# Engineering an antibody Fv against CymR

The target is the bacterial HTH-type transcriptional regulator CymR.

Target sequence: MKLTLRGYYAILALTTLARNLGQENQTRLEEIAEQHPIPETFLLQIFQTLKRSGLIQSKRGAHGGFQLARSPESIRLSEIIESVEGEILPSPMNERGEGAGLNDTCSALDSFWKELRDRVKEVFDSYSLADVTERVHNRKEPMYYI

Starting Fv, numbered sequentially along each chain: VH: EVQLQESGPSLVKPSQTLSLTCSVTGDIIGYAGWSWIRKFPGNKLEYMGYIIFGGETLYHPSLKSRISITRDTSKNQYYLQLNSVTTEDTATYYCARDPGKYWGQGTSVTVSS VL: DIVLTQSPATLSVTPGDSVSLSCRASQSDDAVIHWYQQKSHESPRLLIKYDDERVSGIPSRFSGSGSGTDFTLSINSVETEDFGMYFCQQLGEDQITFGGGTKLEIK

Folding the sequences together gives this model.
């Protein structure tokens, strides 16, 4: 599992959309990029991924804005991470494509790895976008990042 | 007033590595995407790729096996390396800040024996 | 892979004419189009971003439009400084590509 700037900015942008949910104005991509300074082209590509994954929707023309496709309470943190970063802790053996011919020790290790991965996924599943948004909104941060 | 300036060799032999530098003034590498674009003879443009301050990159699919874009934030520079060049890599190379409002003047590179 | 087809390849006009330059994407309803101008011996210049947003400092005779896979750059009353190459650029999920360009030249 690797959280990159793609994952970080995806979460940041989604919490911004969640905070704006009660406002009837659409949130423009350029506004998000300026508020959180995010490279504009990078954010656009993240949003295309999030739209393909069904987490956001847009009106045509990019100026129409973006909004969440589902309620923040229904969007799990694991969904967000896996949509932009890929599977959390994928098995190394899946990348080889080799299932047949494994000895009992290899099979046991793969089963243990899957068990460990499932526990890590449970941690991410325990938070919704609503939970993350509340934590980000209510937190006071030091003013040293600017 | 962001300014970008390409520098590097104008002639490279086939099979060698092309190395170019983009020097940036008037902005800090880390608040935008920083790209390399090239223009072939015949007026065709190719978006080669970008880097952002965290080191994430995007590369043109046809170049992925031989391109590297890196940066040095202490020098406010970013770099292009293109391995195993052929005569088809002869082009004018530009660095630019995305979205592409700010461009360098371009540097002509010829790949020839 | 994303392919952008620009037409016509060359467009010959007299100053004062109004023109439309076409850009057609092979696929994708999620990408956005930027439009660039490049004059001889100059770097490219961004004219339109996000399909239809004119960049600050670009004359109002330039406009962008389109949706789906078909996009257009329009130039109302071409001026002598407008001759040169015009490129569309598509920003996709994991690719950024240029079209082949349209040369706008004096008749």
């Amino acid at each position: 599992m690797k959280l990159t700037l793609r994952g970080y900015y995806a979460i940041l942008a989604l919490t911004t959309l969640a905070r704006n949910l009660g406002q009837e104005n659409q949130t423009r991509l350029e506004e998000i990029a300026e508020q959180h300074p995010i490279p504009e082209t990078f954010l656009l590509q993240i949003f295309q991924t999030l739209k393909r994954s069904g987490l956001i929707q847009s009106k045509r023309g990019a100026h129409g804005g973006f909004q969440l496709a589902r309620s923040p309470e229904s969007i799990r943190l694991s969904e967000i991470i896996e949509s932009v970063e890929g599977e959390i802790l994928p098995s190394p053996m899946n990348e080889r494509g080799e299932g047949a011919g494994l000895n009992d020790t290899c099979s046991a290790l793969d089963s243990f790895w899957k068990e460990l991965r499932d526990r890590v996924k449970e941690v991410f599943d325990s938070y919704s976008l609503a939970d993350v948004t509340e934590r980000v909104h209510n937190r006071k941060e030091p003013m040293y990042y600017i | 007033e962001v300014q970008l300036q390409e520098s590097g060799p104008s002639l490279v032999k086939p099979s060698q590595t092309l190395s170019l530098t983009c020097s940036v003034t008037g902005d800090i590498i880390g608040y935008a995407g920083w790209s390399w674009i090239r223009k072939f003879p015949g007026n065709k443009l190719e978006y080669m790729g970008y880097i952002i301050f965290g080191g994430e990159t995007l590369y043109h699919p046809s170049l992925k096996s031989r391109i590297s874009i890196t940066r040095d934030t202490s020098k406010n520079q970013y770099y292009l390396q293109l391995n195993s060049v052929t005569t088809e890599d002869t082009a004018t190379y530009y660095c630019a800040r995305d979205p592409g409002k700010y461009w360098g003047q371009g540097t002509s590179v010829t790949v020839s024996s | 892979d994303i392919v952008l087809t620009q037409s016509p390849a060359t467009l010959s006009v007299t100053p004062g004419d109004s023109v439309s330059l076409s850009c057609r994407a092979s696929q994708s309803d999620d990408a956005v189009i930027h439009w660039y101008q490049q004059k001889s011996h100059e770097s490219p210049r961004l004219l339109i971003k996000y399909d239809d947003e004119r960049v600050s400092g670009i004359p109002s005779r330039f406009s962008g439009s389109g949706s789906g896979t078909d996009f257009t750059l329009s130039i109302n009353s071409v001026e002598t400084e407008d001759f040169g190459m015009y490129f569309c650029q598509q920003l996709g999920e994991d690719q950024i590509t240029f079209g082949g360009g349209t040369k706008l030249e004096i008749k």

All structures and effects on binding described here are a model's predictions, plausible but not measured.

## CDR-L1 and CDR-H2

The first variant combines heavy-chain F53L/light-chain D30W. Heavy-chain Phe53 grazes target Leu5 and Tyr9, while light-chain Asp30 forms a salt bridge with target Lys51 and a backbone hydrogen bond to Gln48. The pair is predicted to be neutral, and the starting design remains the template. Leu53 makes no lasting contact. Trp30 gives up the salt bridge but lies against target Leu44, Gln48, Lys51 and Phe66 and hydrogen-bonds to Ser58, so gains and losses may cancel.

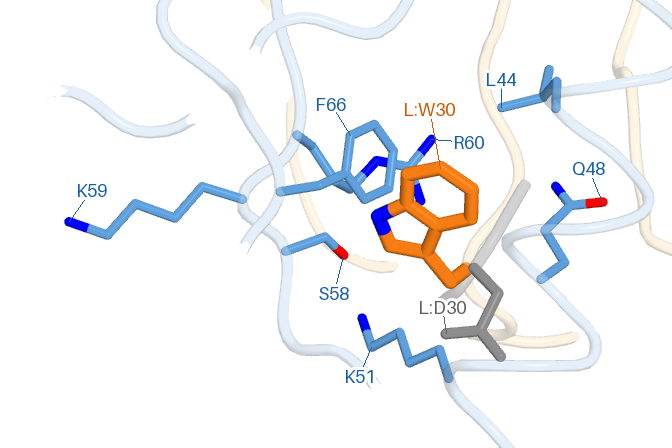
Light-chain D30W near target Gln48, Lys51, Ser58 and Phe66, with the old side chain gray, the new one orange and the target's residues blue. Only one of the repeated predictions is pictured each time, with dashes for its possible hydrogen bonds; the text goes by what most predictions agree on, which may be fewer bonds.

Heavy-chain G54E adds a side chain where glycine only brushes target Leu5. Computed binding is essentially unchanged, and the mutation is set aside. Glu54 rests against Leu5 and hydrogen-bonds to target Tyr9, but the bond may only repay the cost of stripping water from a carboxylate.

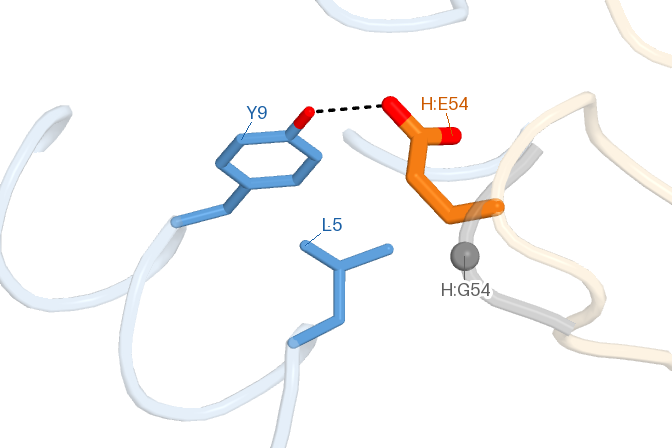
Heavy-chain G54E beside target Leu5 and Tyr9.

## The surface around target Phe42

In heavy-chain Y50W/light-chain E53I, the original Tyr50 touches target Phe42 and hydrogen-bonds to Gln45. Light-chain Glu53 pairs with target Arg28 but sits near the like-charged Glu30. Computed binding falls sharply, and the model cannot place the antibody reliably. Tryptophan is bulkier than tyrosine and lacks its hydroxyl, though the loss of the Arg28 salt bridge could also contribute.

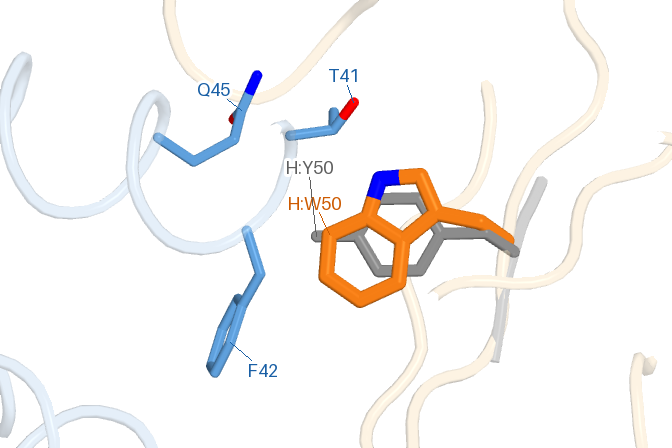
Heavy-chain Y50W with target Thr41, Phe42 and Gln45.

Heavy-chain Y50L/light-chain D51P replaces the same tyrosine, along with a CDR-L2 aspartate that skims target Gly61. The combination is predicted to be strongly deleterious. Again no dependable complex emerges. Leucine cannot hydrogen-bond to Gln45 through its side chain, and proline may distort CDR-L2; their effects cannot be separated.

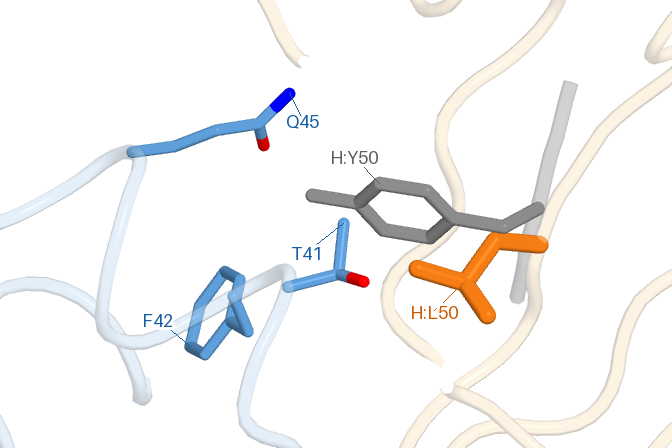
Heavy-chain Y50L with target Thr41, Phe42 and Gln45.

Heavy-chain E56Y alters a CDR-H2 glutamate that touches target Leu5 and Phe42 and hydrogen-bonds to the Leu5 backbone. Computed binding goes up, and this variant becomes the template. Tyr56 lies against target Arg6 and Phe42, where an aromatic ring probably suits the flat guanidinium and phenyl groups better than a carboxylate does. Elsewhere, heavy-chain Asp98 gains contact with target Thr41, and heavy-chain Tyr50 leaves Phe42 while keeping its bond to Gln45.

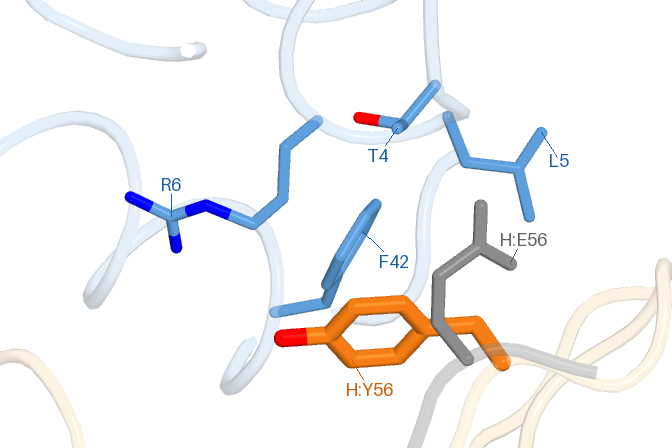
Heavy-chain E56Y among target Leu5, Arg6 and Phe42.

In CDR-H3, heavy-chain P99L replaces a proline in light contact with target Glu40. The variant is predicted to bind much more weakly. Leu99 makes fuller contact with Glu40, but light-chain Lys49 loses its salt bridge to that residue, and heavy-chain Phe53 loses touch with target Pro39. Proline may matter for holding the loop in a shape that lets other residues reach their partners.

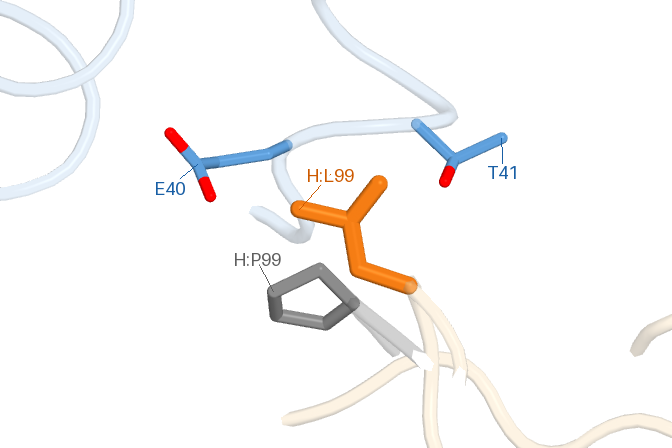
Heavy-chain P99L next to target Glu40 and Thr41.

## The target helix from Thr41 to Arg52

Light-chain E93D shortens a CDR-L3 side chain by one methylene. Glu93 forms a salt bridge with target Arg52 and hydrogen bonds to Thr49 and, through backbone, to Gln48. Computed binding goes down, so glutamate stays. Asp93 keeps the salt bridge and touches Gln48 but loses those hydrogen bonds, suggesting that reach matters here as well as charge.

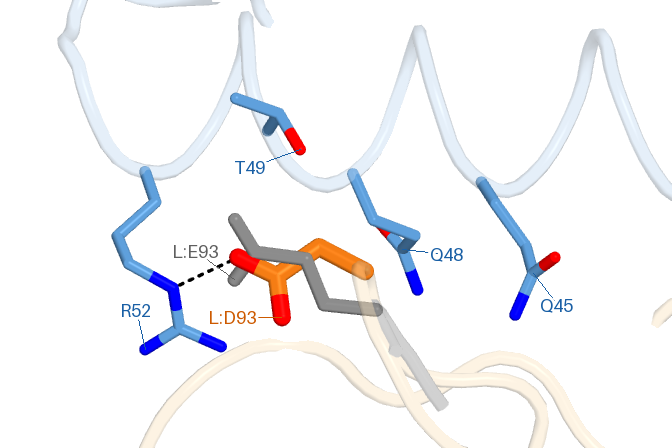
Light-chain E93D facing target Gln48, Thr49 and Arg52.

Heavy-chain Y50F removes only the hydroxyl of the tyrosine that hydrogen-bonds to target Gln45. This mutation is predicted to be highly deleterious. The model no longer settles on a binding mode. Because the ring is retained and nothing else changes, the hydroxyl appears to be an anchor, which could also account for the results with tryptophan and leucine.

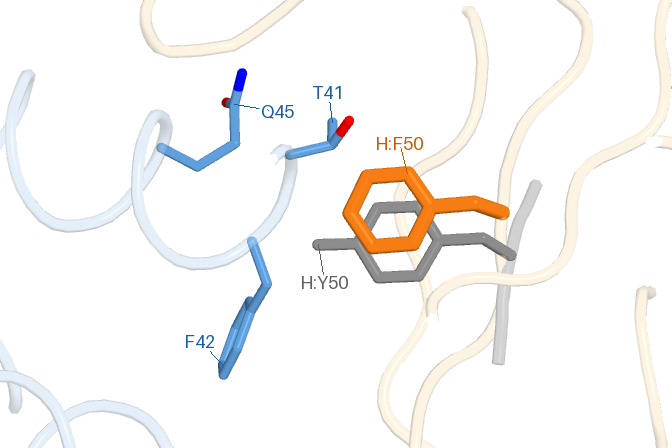
Heavy-chain Y50F with target Thr41, Phe42 and Gln45.

Light-chain L91D changes a leucine that nestles against target Thr41 and Leu44 and makes a backbone hydrogen bond to Gln48. Computed binding drops steeply, leaving the antibody's position uncertain. Burying a charge against this largely nonpolar patch is probably costly.

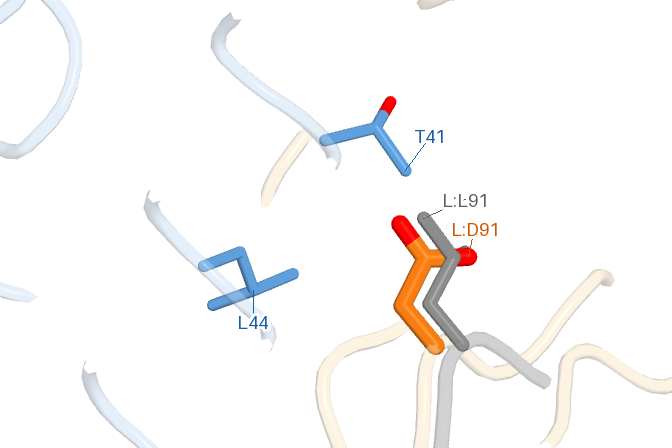
Light-chain L91D beside target Thr41 and Leu44.

Heavy-chain P99R/light-chain L91H changes both the proline near target Glu40 and the leucine against Thr41 and Leu44. Much weaker binding is predicted, and the model finds no trustworthy arrangement of the complex. Arginine might in principle pair with Glu40, but it removes proline's backbone constraint, while histidine brings polarity to a nonpolar site. Either could be responsible.

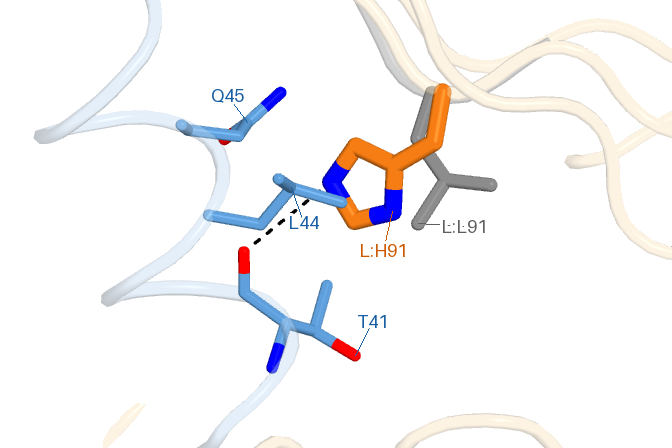
Light-chain L91H with target Thr41, Leu44 and Gln45.

## CDR-L2, CDR-H2 and neighboring positions

Heavy-chain Y50M/light-chain D52I replaces the partner of target Gln45 and an aspartate that touches target Gly61 and hydrogen-bonds to the Ala62 backbone. Computed binding goes down by a wide margin. Met50 touches target Thr41 without bonding to Gln45, and Ile52 only grazes His63. Heavy-chain Leu58 gains contact with target Phe42, while heavy-chain Phe53 leaves Pro39. The result fits a need for the Tyr50 hydroxyl, although the lost Asp52 bond may add to it.

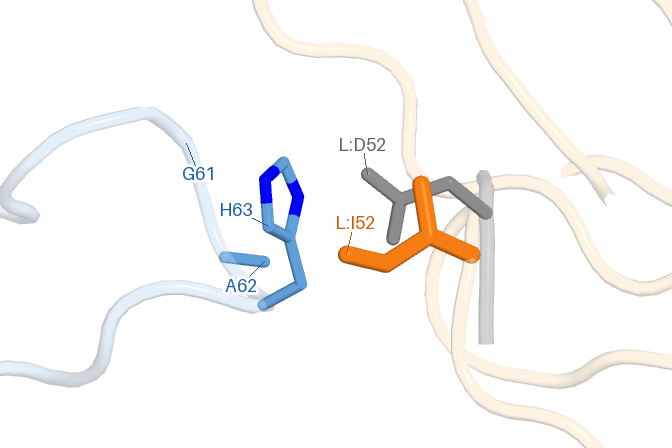
Light-chain D52I by target Gly61, Ala62 and His63.

Heavy-chain Y31N/light-chain E53K changes a CDR-H1 tyrosine at the fringe of target Pro37 and Pro39, and the glutamate that lies between target Arg28 and Glu30. The pair is predicted to be beneficial, and both mutations join Tyr56 in the template. Asn31 just brushes Pro39. Lys53 forms a salt bridge with Glu30 and touches His63, while light-chain Ala31 loses a backbone hydrogen bond to target Arg60 and light-chain Tyr50 loses some contact with Glu40. Turning repulsion from Glu30 into attraction is a plausible explanation, even at the cost of the Arg28 pairing, but neither mutation is tested alone.

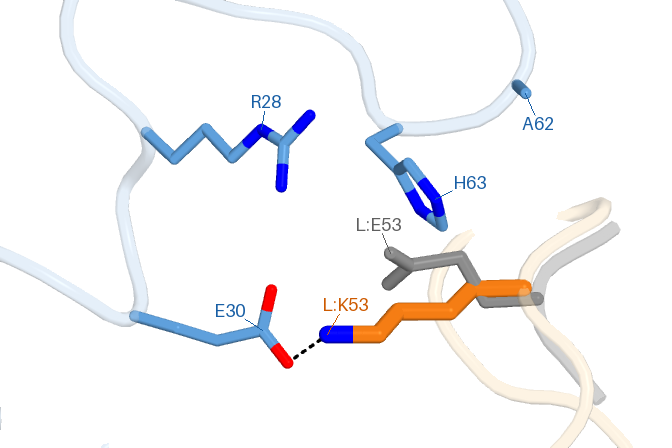
Light-chain E53K among target Arg28, Glu30 and His63.

In heavy-chain Y56L/light-chain K49R, the outgoing tyrosine lies against target Arg6 and Phe42, and the framework lysine bridges target Glu30 and Glu40. This variant is predicted to bind more weakly and is not kept. Leu56 retains Phe42 but trades Arg6 for Leu5, and Arg49 pairs only with Glu40. Light-chain Lys53 also loses close contact with Glu30, though heavy-chain Phe53 gains target Ile38. Both the missing aromatic ring and the disturbed charge network may contribute.

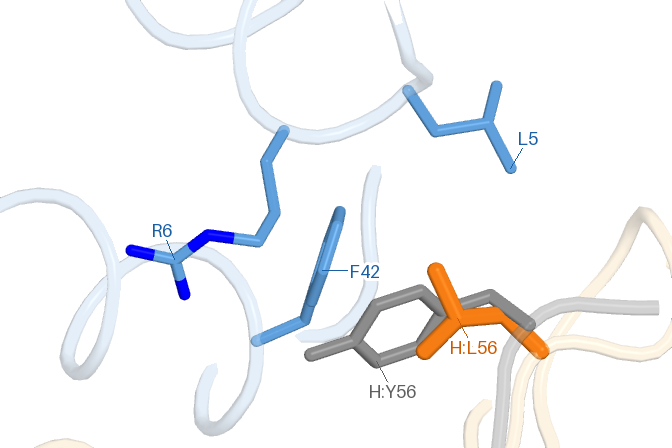
Heavy-chain Y56L with target Leu5, Arg6 and Phe42.

Heavy-chain I52V/light-chain K49Y trims an isoleucine that sits against target Pro39 and Phe42 and replaces the same bridging lysine. The predicted effect is severely deleterious. Val52 keeps isoleucine's partners, whereas Tyr49 makes no persistent contact. Heavy-chain Asp98 also loses its hydrogen bonds to the backbone of target Glu40 and Thr41, and heavy-chain Phe53 leaves Leu5. The lost salt bridges are the likelier cause, although a contribution from valine cannot be excluded.

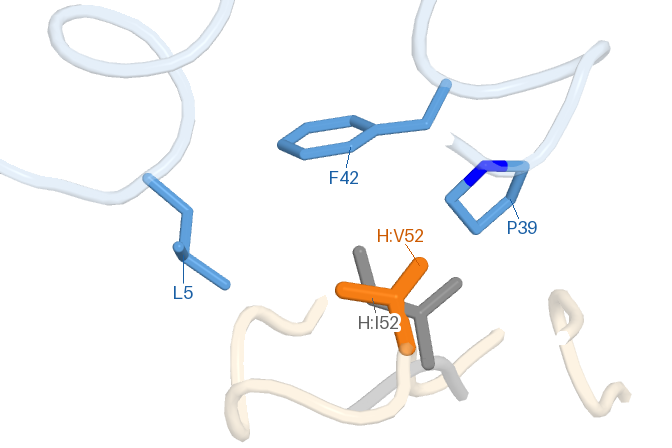
Heavy-chain I52V with target Leu5, Pro39 and Phe42.

## The resulting complex

The best design carries heavy-chain Y31N/E56Y and light-chain E53K. It is predicted to bind much more tightly than the starting Fv, with moderate confidence in the modelled interface.

Final sequences: VH: EVQLQESGPSLVKPSQTLSLTCSVTGDIIGNAGWSWIRKFPGNKLEYMGYIIFGGYTLYHPSLKSRISITRDTSKNQYYLQLNSVTTEDTATYYCARDPGKYWGQGTSVTVSS VL: DIVLTQSPATLSVTPGDSVSLSCRASQSDDAVIHWYQQKSHESPRLLIKYDDKRVSGIPSRFSGSGSGTDFTLSINSVETEDFGMYFCQQLGEDQITFGGGTKLEIK

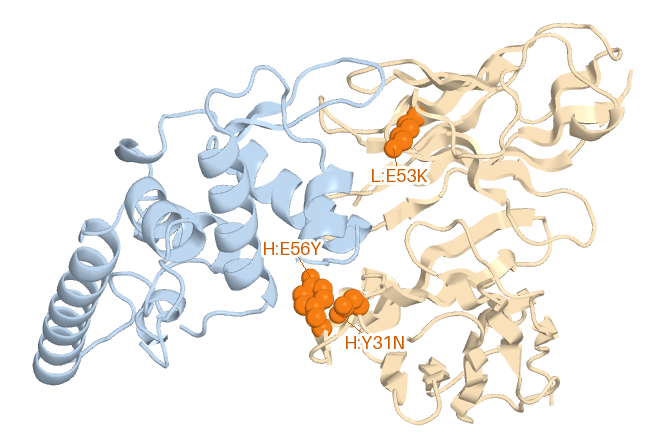
The whole final complex, with the target pale blue, the antibody pale orange and side chains that differ from the start as orange spheres.

## What the predictions favor

Along the target's Glu40–Arg52 helix, the predictions favor a tyrosine at heavy-chain 50 to hydrogen-bond with Gln45, a nonpolar leucine at light-chain 91 against Thr41 and Leu44, and a glutamate at light-chain 93 long enough to engage both Thr49 and Arg52. Heavy-chain Asp98 adds hydrogen bonds to target Glu40 and Thr41, perhaps helped by the rigid Pro99 next to it.

On one side of this helix, the models prefer an aromatic ring at heavy-chain 56 against target Arg6 and Phe42, with heavy-chain Ile52 and Phe53 covering the nonpolar surface around Pro39. On the other, the acidic Glu30 and Glu40 appear best met by lysines at light-chain 49 and 53, although that evidence comes from paired mutations.

The changes to avoid are removing the heavy-chain Tyr50 hydroxyl, replacing heavy-chain Pro99, putting a charged or polar group at light-chain 91, shortening light-chain Glu93 and, probably, disturbing the salt bridges of light-chain Lys49. Extra contacts from light-chain 30 or heavy-chain 54 bring no predicted gain in the variants tried.